A nanobody against the Treponema protease Prp

We began with a nanobody modelled against Prp, a ribosomal processing cysteine protease from Treponema. The structures and the changes in binding were all predicted by computation, and none was confirmed by measurement.

The target sequence, which may be one domain of the protein: MTEVTLSCGRNGAVKTCEANGHACSSRKGSDVVCAAVSALLKTAMLVLSHTENVAFDADVSARGKLAFRADMQENLGGPDKIEAESRLRCVADFIRSGVSSVSDEYPGYVLLRENTIG

The starting nanobody: QVQLVESGGGVVQAGGSLRLSCAASGSGVLILNMAWYRQAPGNVRRLVAAISHSGSWINYEDSVRGRFTISRDNAENTVSLQMNSLKPEDTAIYYCNVEYLLYSGPEDGSSWGQGTQVTVSS

A model of the two together, with the target as the first chain:
Amino acid sequence: MTEVTLSCGRNGAVKTCEANGHACSSRKGSDVVCAAVSALLKTAMLVLSHTENVAFDADVSARGKLAFRADMQENLGGPDKIEAESRLRCVADFIRSGVSSVSDEYPGYVLLRENTIG
Amino acid sequence: QVQLVESGGGVVQAGGSLRLSCAASGSGVLILNMAWYRQAPGNVRRLVAAISHSGSWINYEDSVRGRFTISRDNAENTVSLQMNSLKPEDTAIYYCNVEYLLYSGPEDGSSWGQGTQVTVSS
Repeated sequence: MTEVTLSCGRNGAVKTCEANGHACSSRKGSDVVCAAVSALLKTAMLVLSHTENVAFDADVSARGKLAFRADMQENLGGPDKIEAESRLRCVADFIRSGVSSVSDEYPGYVLLRENTIG
Repeated sequence: QVQLVESGGGVVQAGGSLRLSCAASGSGVLILNMAWYRQAPGNVRRLVAAISHSGSWINYEDSVRGRFTISRDNAENTVSLQMNSLKPEDTAIYYCNVEYLLYSGPEDGSSWGQGTQVTVSS
């Protein structure tokens, strides 16, 4: 089973996301779930890496792990802060909606965990 | 695939400075961590400095801390190593290394440059 942990700030902005599990399980349908979750997270990572005023880092070194961290740059205020918060919320919504859709289509193949930090 | 172009090596007197540069290019990739390694004759390749994508995490080998500075330019996918107060023991082949995410494929990876010689004469 693939486990996706999505951690957001109190304002709903994504802070971290990590996918772990048996991405190459012999269970029928697991390849489709792995591909879908990977595409969701990699697309989110690409968007975040090009998002102004967002510090983005990722860890793809461990087998079966895909993880990233994002935060607003320090001392950000005014319209730039509002824009960065909005974009970070959008990415969280994207991941939540995408993973939930996969979970609905493939019951028992993916678990979405959500946490609030900060 | 990611291709790396290194430059900036050469011969310099002890106490001098050099700046190494490495530009990464590739279709369908996101460049993550970037690093410099070095290999002196008869030794294994060892980490000199590494920098995360955002630049918020930087690591240096103890022997170069305070003398070398790693930096990156994400618009150009370029990592640089400013080497000051060079010593004869810094003589080595310096290699650029990048970690990358393959956006359109299933596998992530790393890539190495061909190396650039740095020689510090006393």

Residues are numbered sequentially along each chain, not by an antibody scheme. The nanobody sat across a helix, a strand and a loop of the target. In CDR1, Leu30 rested on the target's Ser49 and Phe56, and Leu32 on its Ala58 and Val60. In CDR2, Ser52, His53, Ser54 and Ser56 formed hydrogen bonds along the target's strand at Phe56 and Asp57. CDR3 covered the target's helix around Lys42, Met45 and Leu46, with the binder's Asp108 making a salt bridge to that lysine. Each design was compared with the baseline, meaning the best design up to that point.

1. Relative to the starting design, L30I with L101F made a poorer predicted binder. Ile30 left the target's Ser49 and Phe56 for Leu46, which the binder's Tyr103 no longer touched. In CDR3, Phe101 kept the old leucine's contacts with the target's Lys42 and Met45 and also reached Val60. The larger ring may have fitted less comfortably, but this design could not separate the two swaps.

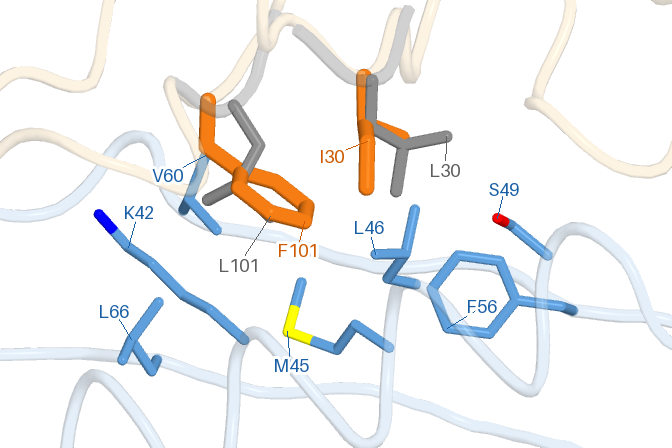
L30I and L101F near the target's Met45, Leu46 and Phe56, with old side chains in gray, new ones in orange and target residues in blue. Dashes in these pictures mark polar contacts in a single prediction; some don't hold up in repeat predictions, and the text doesn't count them.

2. The L32S and L101P variant, modelled with the target, appeared to be a far weaker binder. No reliable pose emerged. The two leucines had covered the target's Ala58 and Val60, and its Lys42 and Met45, respectively. Serine offers little hydrophobic surface and proline constrains a loop's backbone, so either could have been responsible.

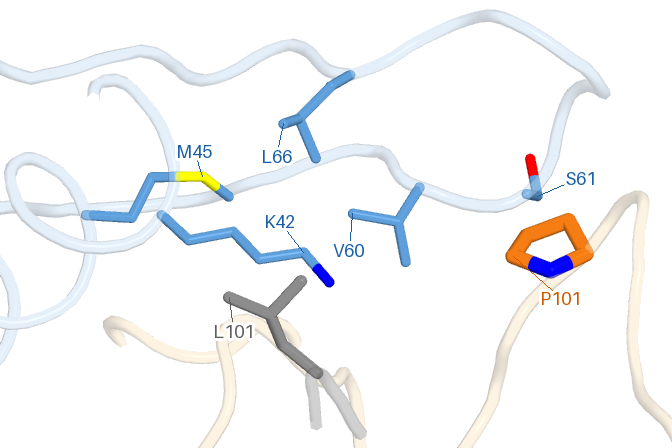
L101P, laid onto the earlier pose, near the target's Lys42, Met45 and Val60.

3. Carrying L102R, the binder was improved in predicted binding, and this became the baseline. Like the leucine before it, Arg102 in CDR3 hydrogen-bonded to the target's Lys42 through its backbone, so the contacts did not explain the gain. Perhaps a charged side chain simply suited a position that did no packing against the target.

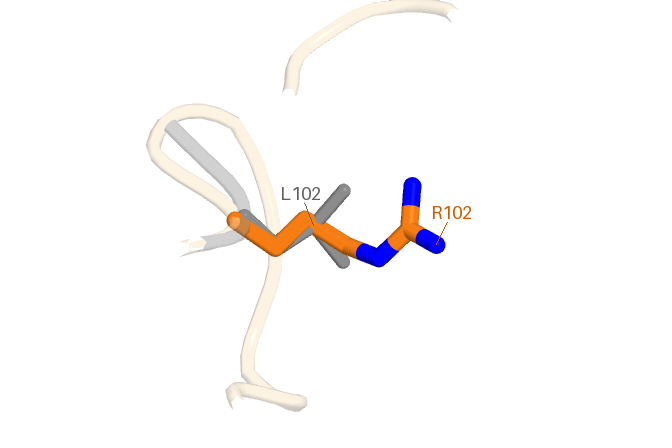
L102R, with no target residue close enough to be drawn.

4. Our calculations indicated that W57E strongly favored complex formation. The CDR2 tryptophan had made no consistent contact, whereas Glu57 formed a salt bridge with the target's Arg69. That pairing plausibly outweighed the cost of lying near another acid, the target's Asp57. Elsewhere, the binder's Asn33 gained a hydrogen bond to the target's Asp59, and Glu99 settled against Val60 as Leu32 left it. We carried W57E forward.

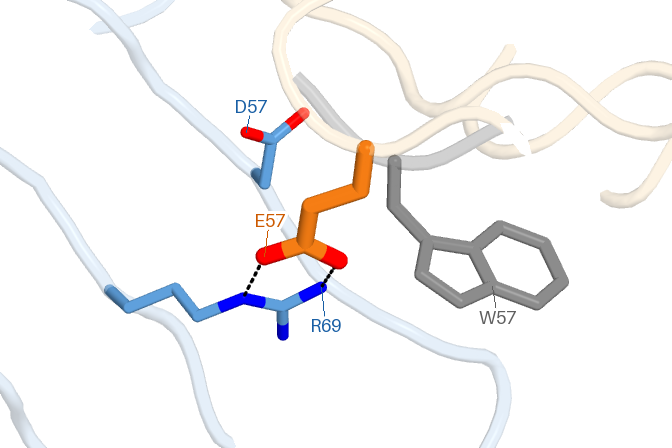
W57E beside the target's Asp57 and Arg69.

5. When S56A and Y103M were introduced, the predicted verdict was improvement. Ala56 gave up the serine's hydrogen bond to the target's Asp57 and only grazed that residue. Met103 lay against both Lys42 and Leu46 of the target, where the tyrosine had reached only Leu46; a flexible hydrophobic chain may follow this helix better than a ring. The binder's Leu32 also picked up the target's Phe56, Ser52 nestled against Asp57, and Leu101 let go of Lys42. The credit belonged to the pair, and both swaps joined the baseline.

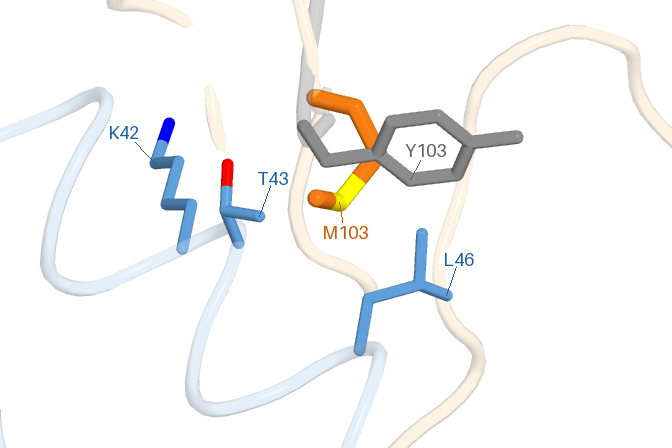
Y103M beside the target's Lys42, Thr43 and Leu46.

6. With D108N and G109R included, the binder was expected to underperform the baseline. Asn108 in CDR3 touched the target's Val60 and hydrogen-bonded to its backbone, but the salt bridge to Lys42 was gone. Arg109 found no lasting partner, where glycine had brushed Val60. Losing an acid and adding a base near a target lysine was a plausible cost, and the binder's Asn33 lost its bond to Asp59 as well.

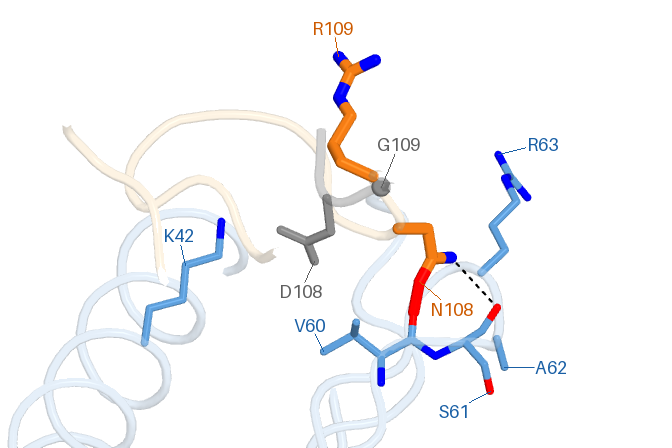
D108N and G109R near the target's Lys42, Val60 and Arg63.

7. Against the same baseline, D108S with G109A made a poorer predicted binder. Ser108 lay on the target's Val60 without bridging to Lys42, and Ala109 made no regular contact. This time no positive charge had been added, which pointed toward the missing salt bridge. Both designs also removed Gly109, however, and the loop may have needed its flexibility.

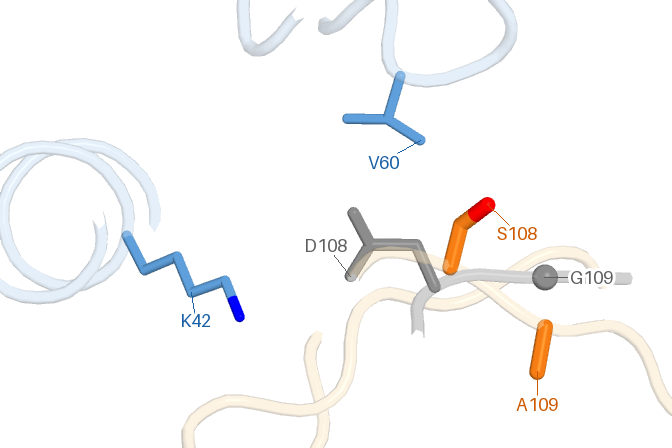
D108S and G109A near the target's Lys42 and Val60.

8. The L32G and L101I variant seemed a much weaker binder in the model. Glycine left no side chain to cover the target's Phe56 and Ala58, and the bond from the neighboring Asn33 to the target's Asp59 disappeared. Ile101 actually touched more of the target than leucine had, adding Lys42 and Val60 to Met45. That cast suspicion on position 32, without isolating it.

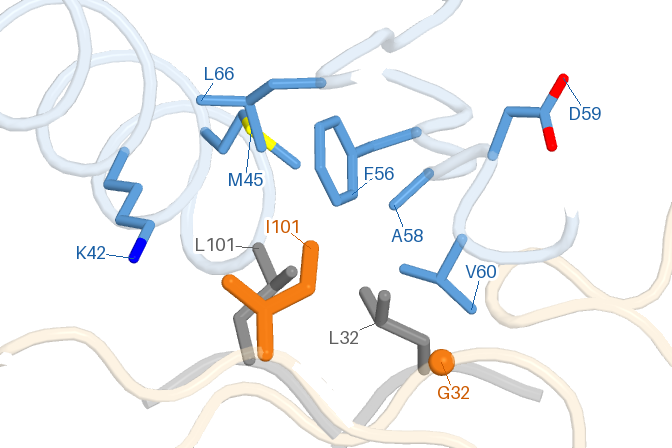
L32G and L101I near the target's Met45, Phe56, Ala58 and Val60.

9. Carrying L30W and L101F, the binder was severely impaired in predicted binding. The model could not place it with confidence, so there were no new contacts to read. In the baseline, Leu30 lay among the target's Met45, Ser49 and Phe56, and Leu101 also leaned on Met45. Two aromatic rings may have been too much bulk for that shared patch.

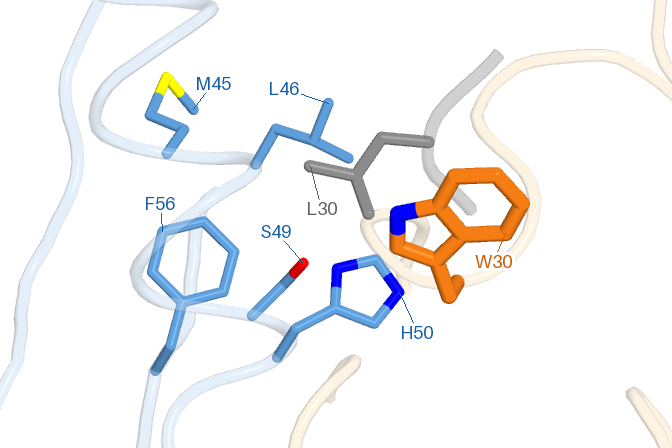
L30W, laid onto the earlier pose, near the target's Met45, Ser49 and Phe56.

10. The calculations indicated that S54K strongly disfavored the complex. Ser54 had rested on the target's Ala55, paired backbone to backbone with Phe56, and bonded to Asp57 through both its backbone and its side chain. Lysine traded this for bonds to the target's backbone at Leu48, Thr51 and Val54, with packing on Ser49 and Phe56. The binder's Leu30 and Leu32 both came off Phe56. The new bonds apparently could not replace a close fit against the strand.

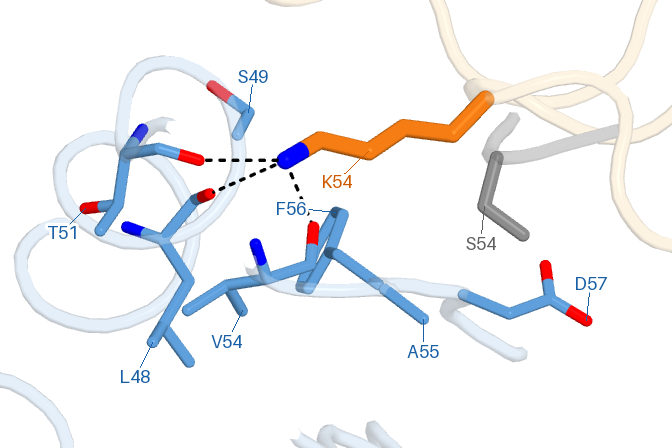
S54K among the target's Leu48, Thr51, Val54, Phe56 and Asp57.

11. When L32V and L101M went in, the predicted verdict was impairment. The shorter Val32 touched the target's Ala58 and Val60 but not Phe56, while Met101 kept Met45 and added Lys42. The binder's Asn33 again lost its hydrogen bond. Both positions stayed hydrophobic, so shape and reach probably mattered at one or both.

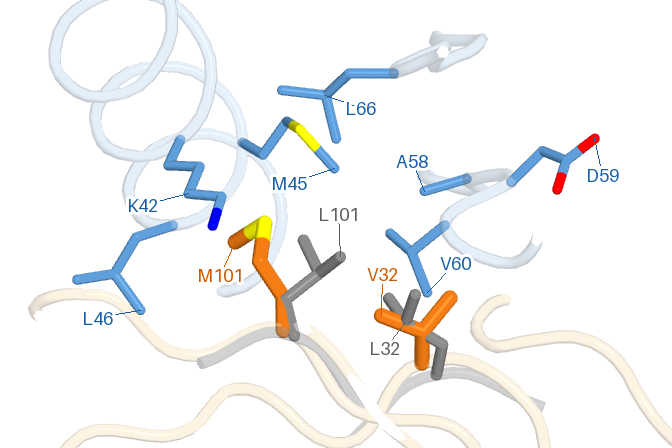
L32V and L101M near the target's Lys42, Met45, Ala58 and Val60.

12. With L32F and E99D included, the binder was expected to fall far short of the baseline. It had no dependable pose. Leu32 had fitted against the target's Phe56 and Ala58, and Glu99 in CDR3 had lain on Val60 and bonded to its backbone, despite the nearby Asp59. A bulkier ring could have crowded the first site, or a shorter acid could have failed to reach the second.

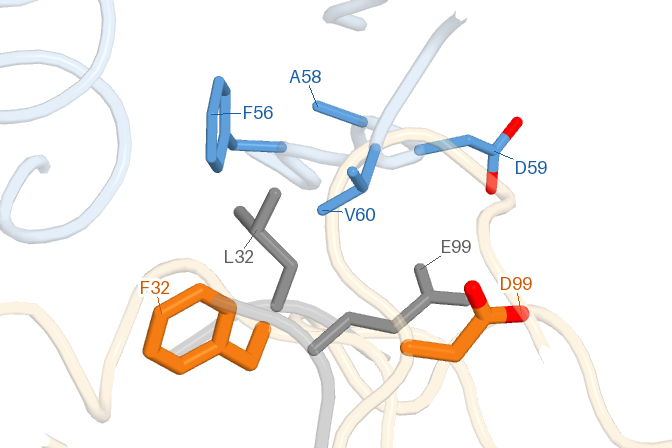
L32F and E99D, laid onto the earlier pose, near the target's Phe56, Ala58, Asp59 and Val60.

13. Relative to the baseline, S54N made a much poorer predicted binder. Asparagine still hydrogen-bonded to the target's Phe56 and Asp57, but it lost the backbone-to-backbone pairing and the contact with Ala55. In CDR1, Leu32 slipped off the target's Phe56 and Asn33 released Asp59. Taken with the lysine result, this suggested that position 54 needed serine's small size as well as its polarity.

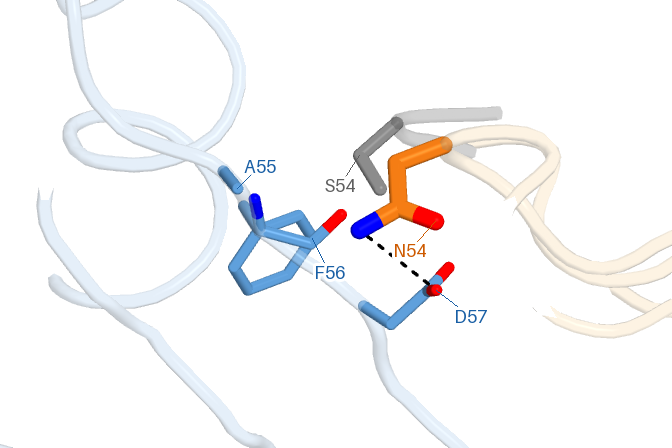
S54N beside the target's Ala55, Phe56 and Asp57.

14. The L32Y variant, modelled in the complex, looked like a far weaker binder. Tyrosine kept no stable contact in place of leucine's packing on the target's Phe56 and Ala58. The whole pose shifted, taking the binder's Leu30 off Ser49 and Asn33 off Asp59. Here position 32 had changed alone, and the likely reading was that a large ring did not fit.

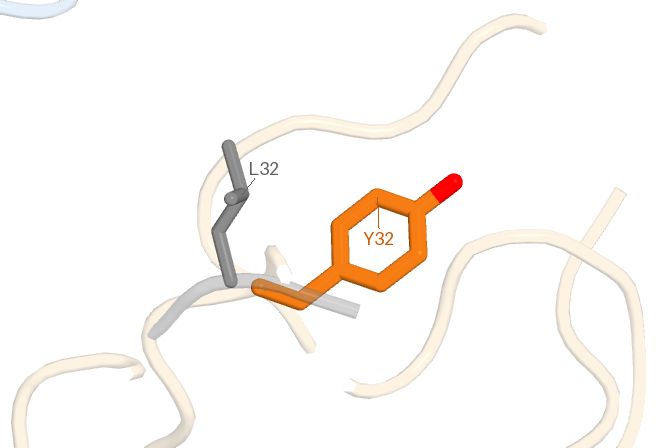
L32Y, with the old binder laid onto the new pose and no target residue close enough to be drawn.

15. Carrying L30I alone, the binder was essentially unchanged in predicted binding, and the baseline kept its leucine. Ile30 held the target's Met45 and exchanged Ser49 and Phe56 for Leu46. The binder's Glu99 lost its bond to the target's Val60 backbone, while Leu101 gained Leu66. An aliphatic chain of the same size could apparently find equivalent packing. This hinted that L101F had been the liability in the first design, although the baseline had since changed.

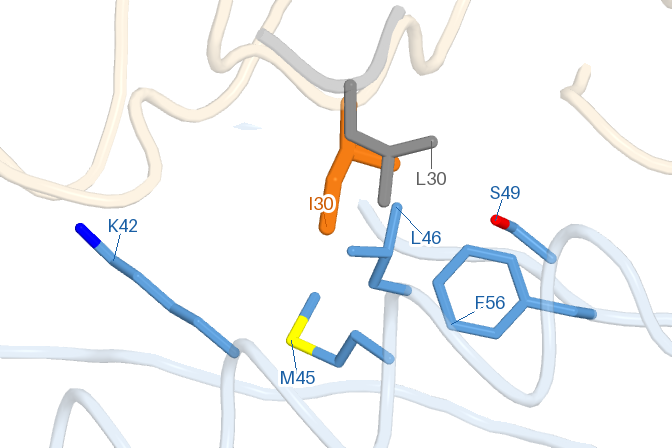
L30I among the target's Met45, Leu46, Ser49 and Phe56.

16. Our calculations indicated that N33L strongly disfavored complex formation. Asn33 had hydrogen-bonded to the target's Asp59; a leucine side chain cannot do that, and it found no other steady contact. Next door, Leu32 moved from the target's Phe56 to Val60. The asparagine may therefore have both satisfied an acid and helped position CDR1.

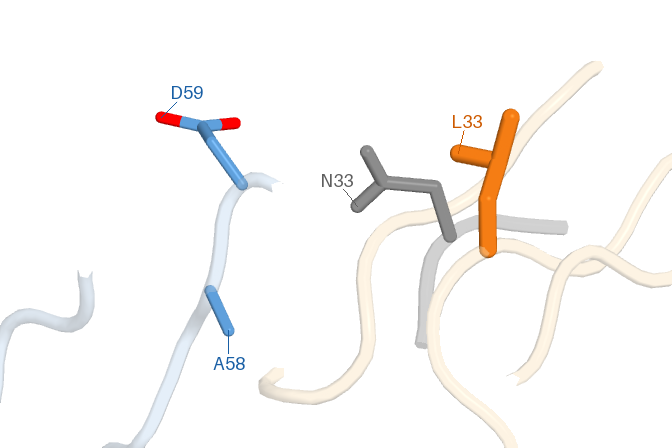
N33L beside the target's Ala58 and Asp59.

17. When L30S was introduced, the predicted verdict was a large impairment. Serine only skimmed the target's Ser49, giving up Met45 and Phe56. The pose moved, and the binder's Leu32 and Asn33 lost their holds on Phe56 and Asp59, respectively. Since isoleucine had been tolerated, the missing ingredient was probably hydrophobic bulk.

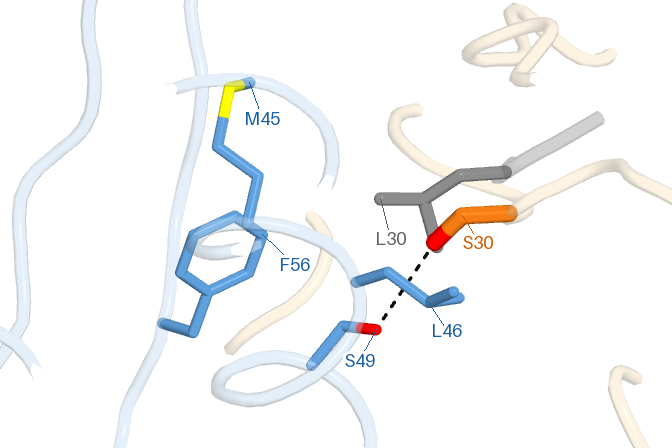
L30S near the target's Met45, Ser49 and Phe56.

18. With L30Y and N33Q included, the binder was expected to trail the baseline badly. Tyr30 lay on the target's Leu46 and Ser49, away from Met45 and Phe56, and the longer Gln33 did not keep the bond to Asp59. The effects spread into CDR2, where His53 lost the target's Ser49 and Ser54 lost Ala55. Either swap could have disturbed the fit.

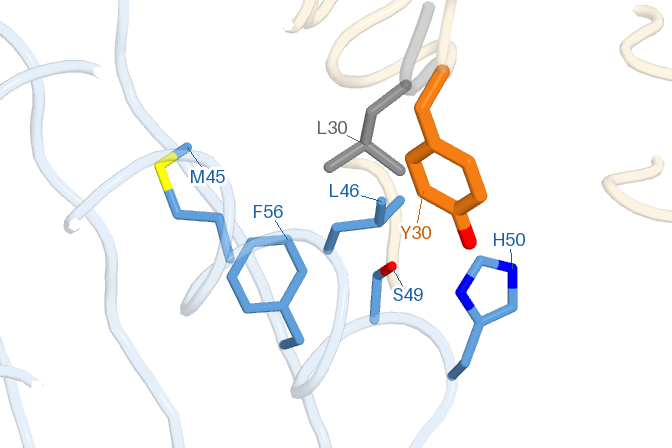
L30Y near the target's Met45, Leu46, Ser49 and Phe56.

19. Relative to the baseline, A56M made an about equivalent predicted binder, so alanine stayed. Ala56 had grazed the target's Asp57, and methionine just brushed its Ala55 and Glu74. This CDR2 position seemed to lie at the rim of the interface, where extra length brought little gain or cost.

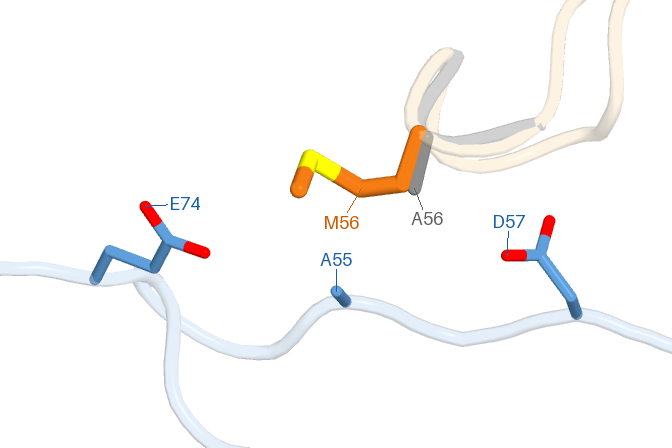
A56M near the target's Ala55, Asp57 and Glu74.

The best design overall was thus the fifth, which carried S56A, W57E, L102R and Y103M. It was predicted to bind far better than the starting nanobody, and its interface was modelled with confidence.

The final sequence: QVQLVESGGGVVQAGGSLRLSCAASGSGVLILNMAWYRQAPGNVRRLVAAISHSGAEINYEDSVRGRFTISRDNAENTVSLQMNSLKPEDTAIYYCNVEYLRMSGPEDGSSWGQGTQVTVSS

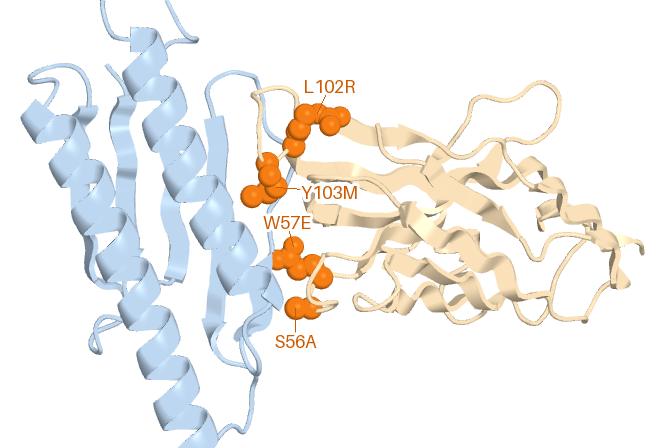
The final complex, with the target in pale blue, the binder in pale orange and the side chains that differ from the start as orange spheres.

So what did this target want from a binder? The predictions favored medium-sized aliphatic side chains over the target's Met45, Phe56 and Ala58: leucine or isoleucine at binder position 30, and leucine at 32. Leu101 was never bettered, though it was only changed alongside other residues. Along the target's strand and loop, they favored compact polar residues, above all Ser54 against Phe56 and Asp57, and Asn33 facing Asp59. The binder's Ser52 and His53 supported that network but were never varied.

Around this core, the predictions favored acids opposite the target's basic residues. Glu57 facing Arg69 was the clearest single gain, while the case for Asp108 facing Lys42 rested on designs that also changed Gly109. They also favored arginine at binder position 102, for reasons the contacts left open, and Met103 on the target's helix, introduced together with alanine at the tolerant position 56.

The changes to avoid, by these predictions, were aromatic rings or very small residues at binder positions 30 and 32, larger side chains at 54, and any replacement of Asn33 that gave up the bond to the target's Asp59. New contacts seldom made up for disturbing the fit of CDR1 and CDR2 around the target's Phe56.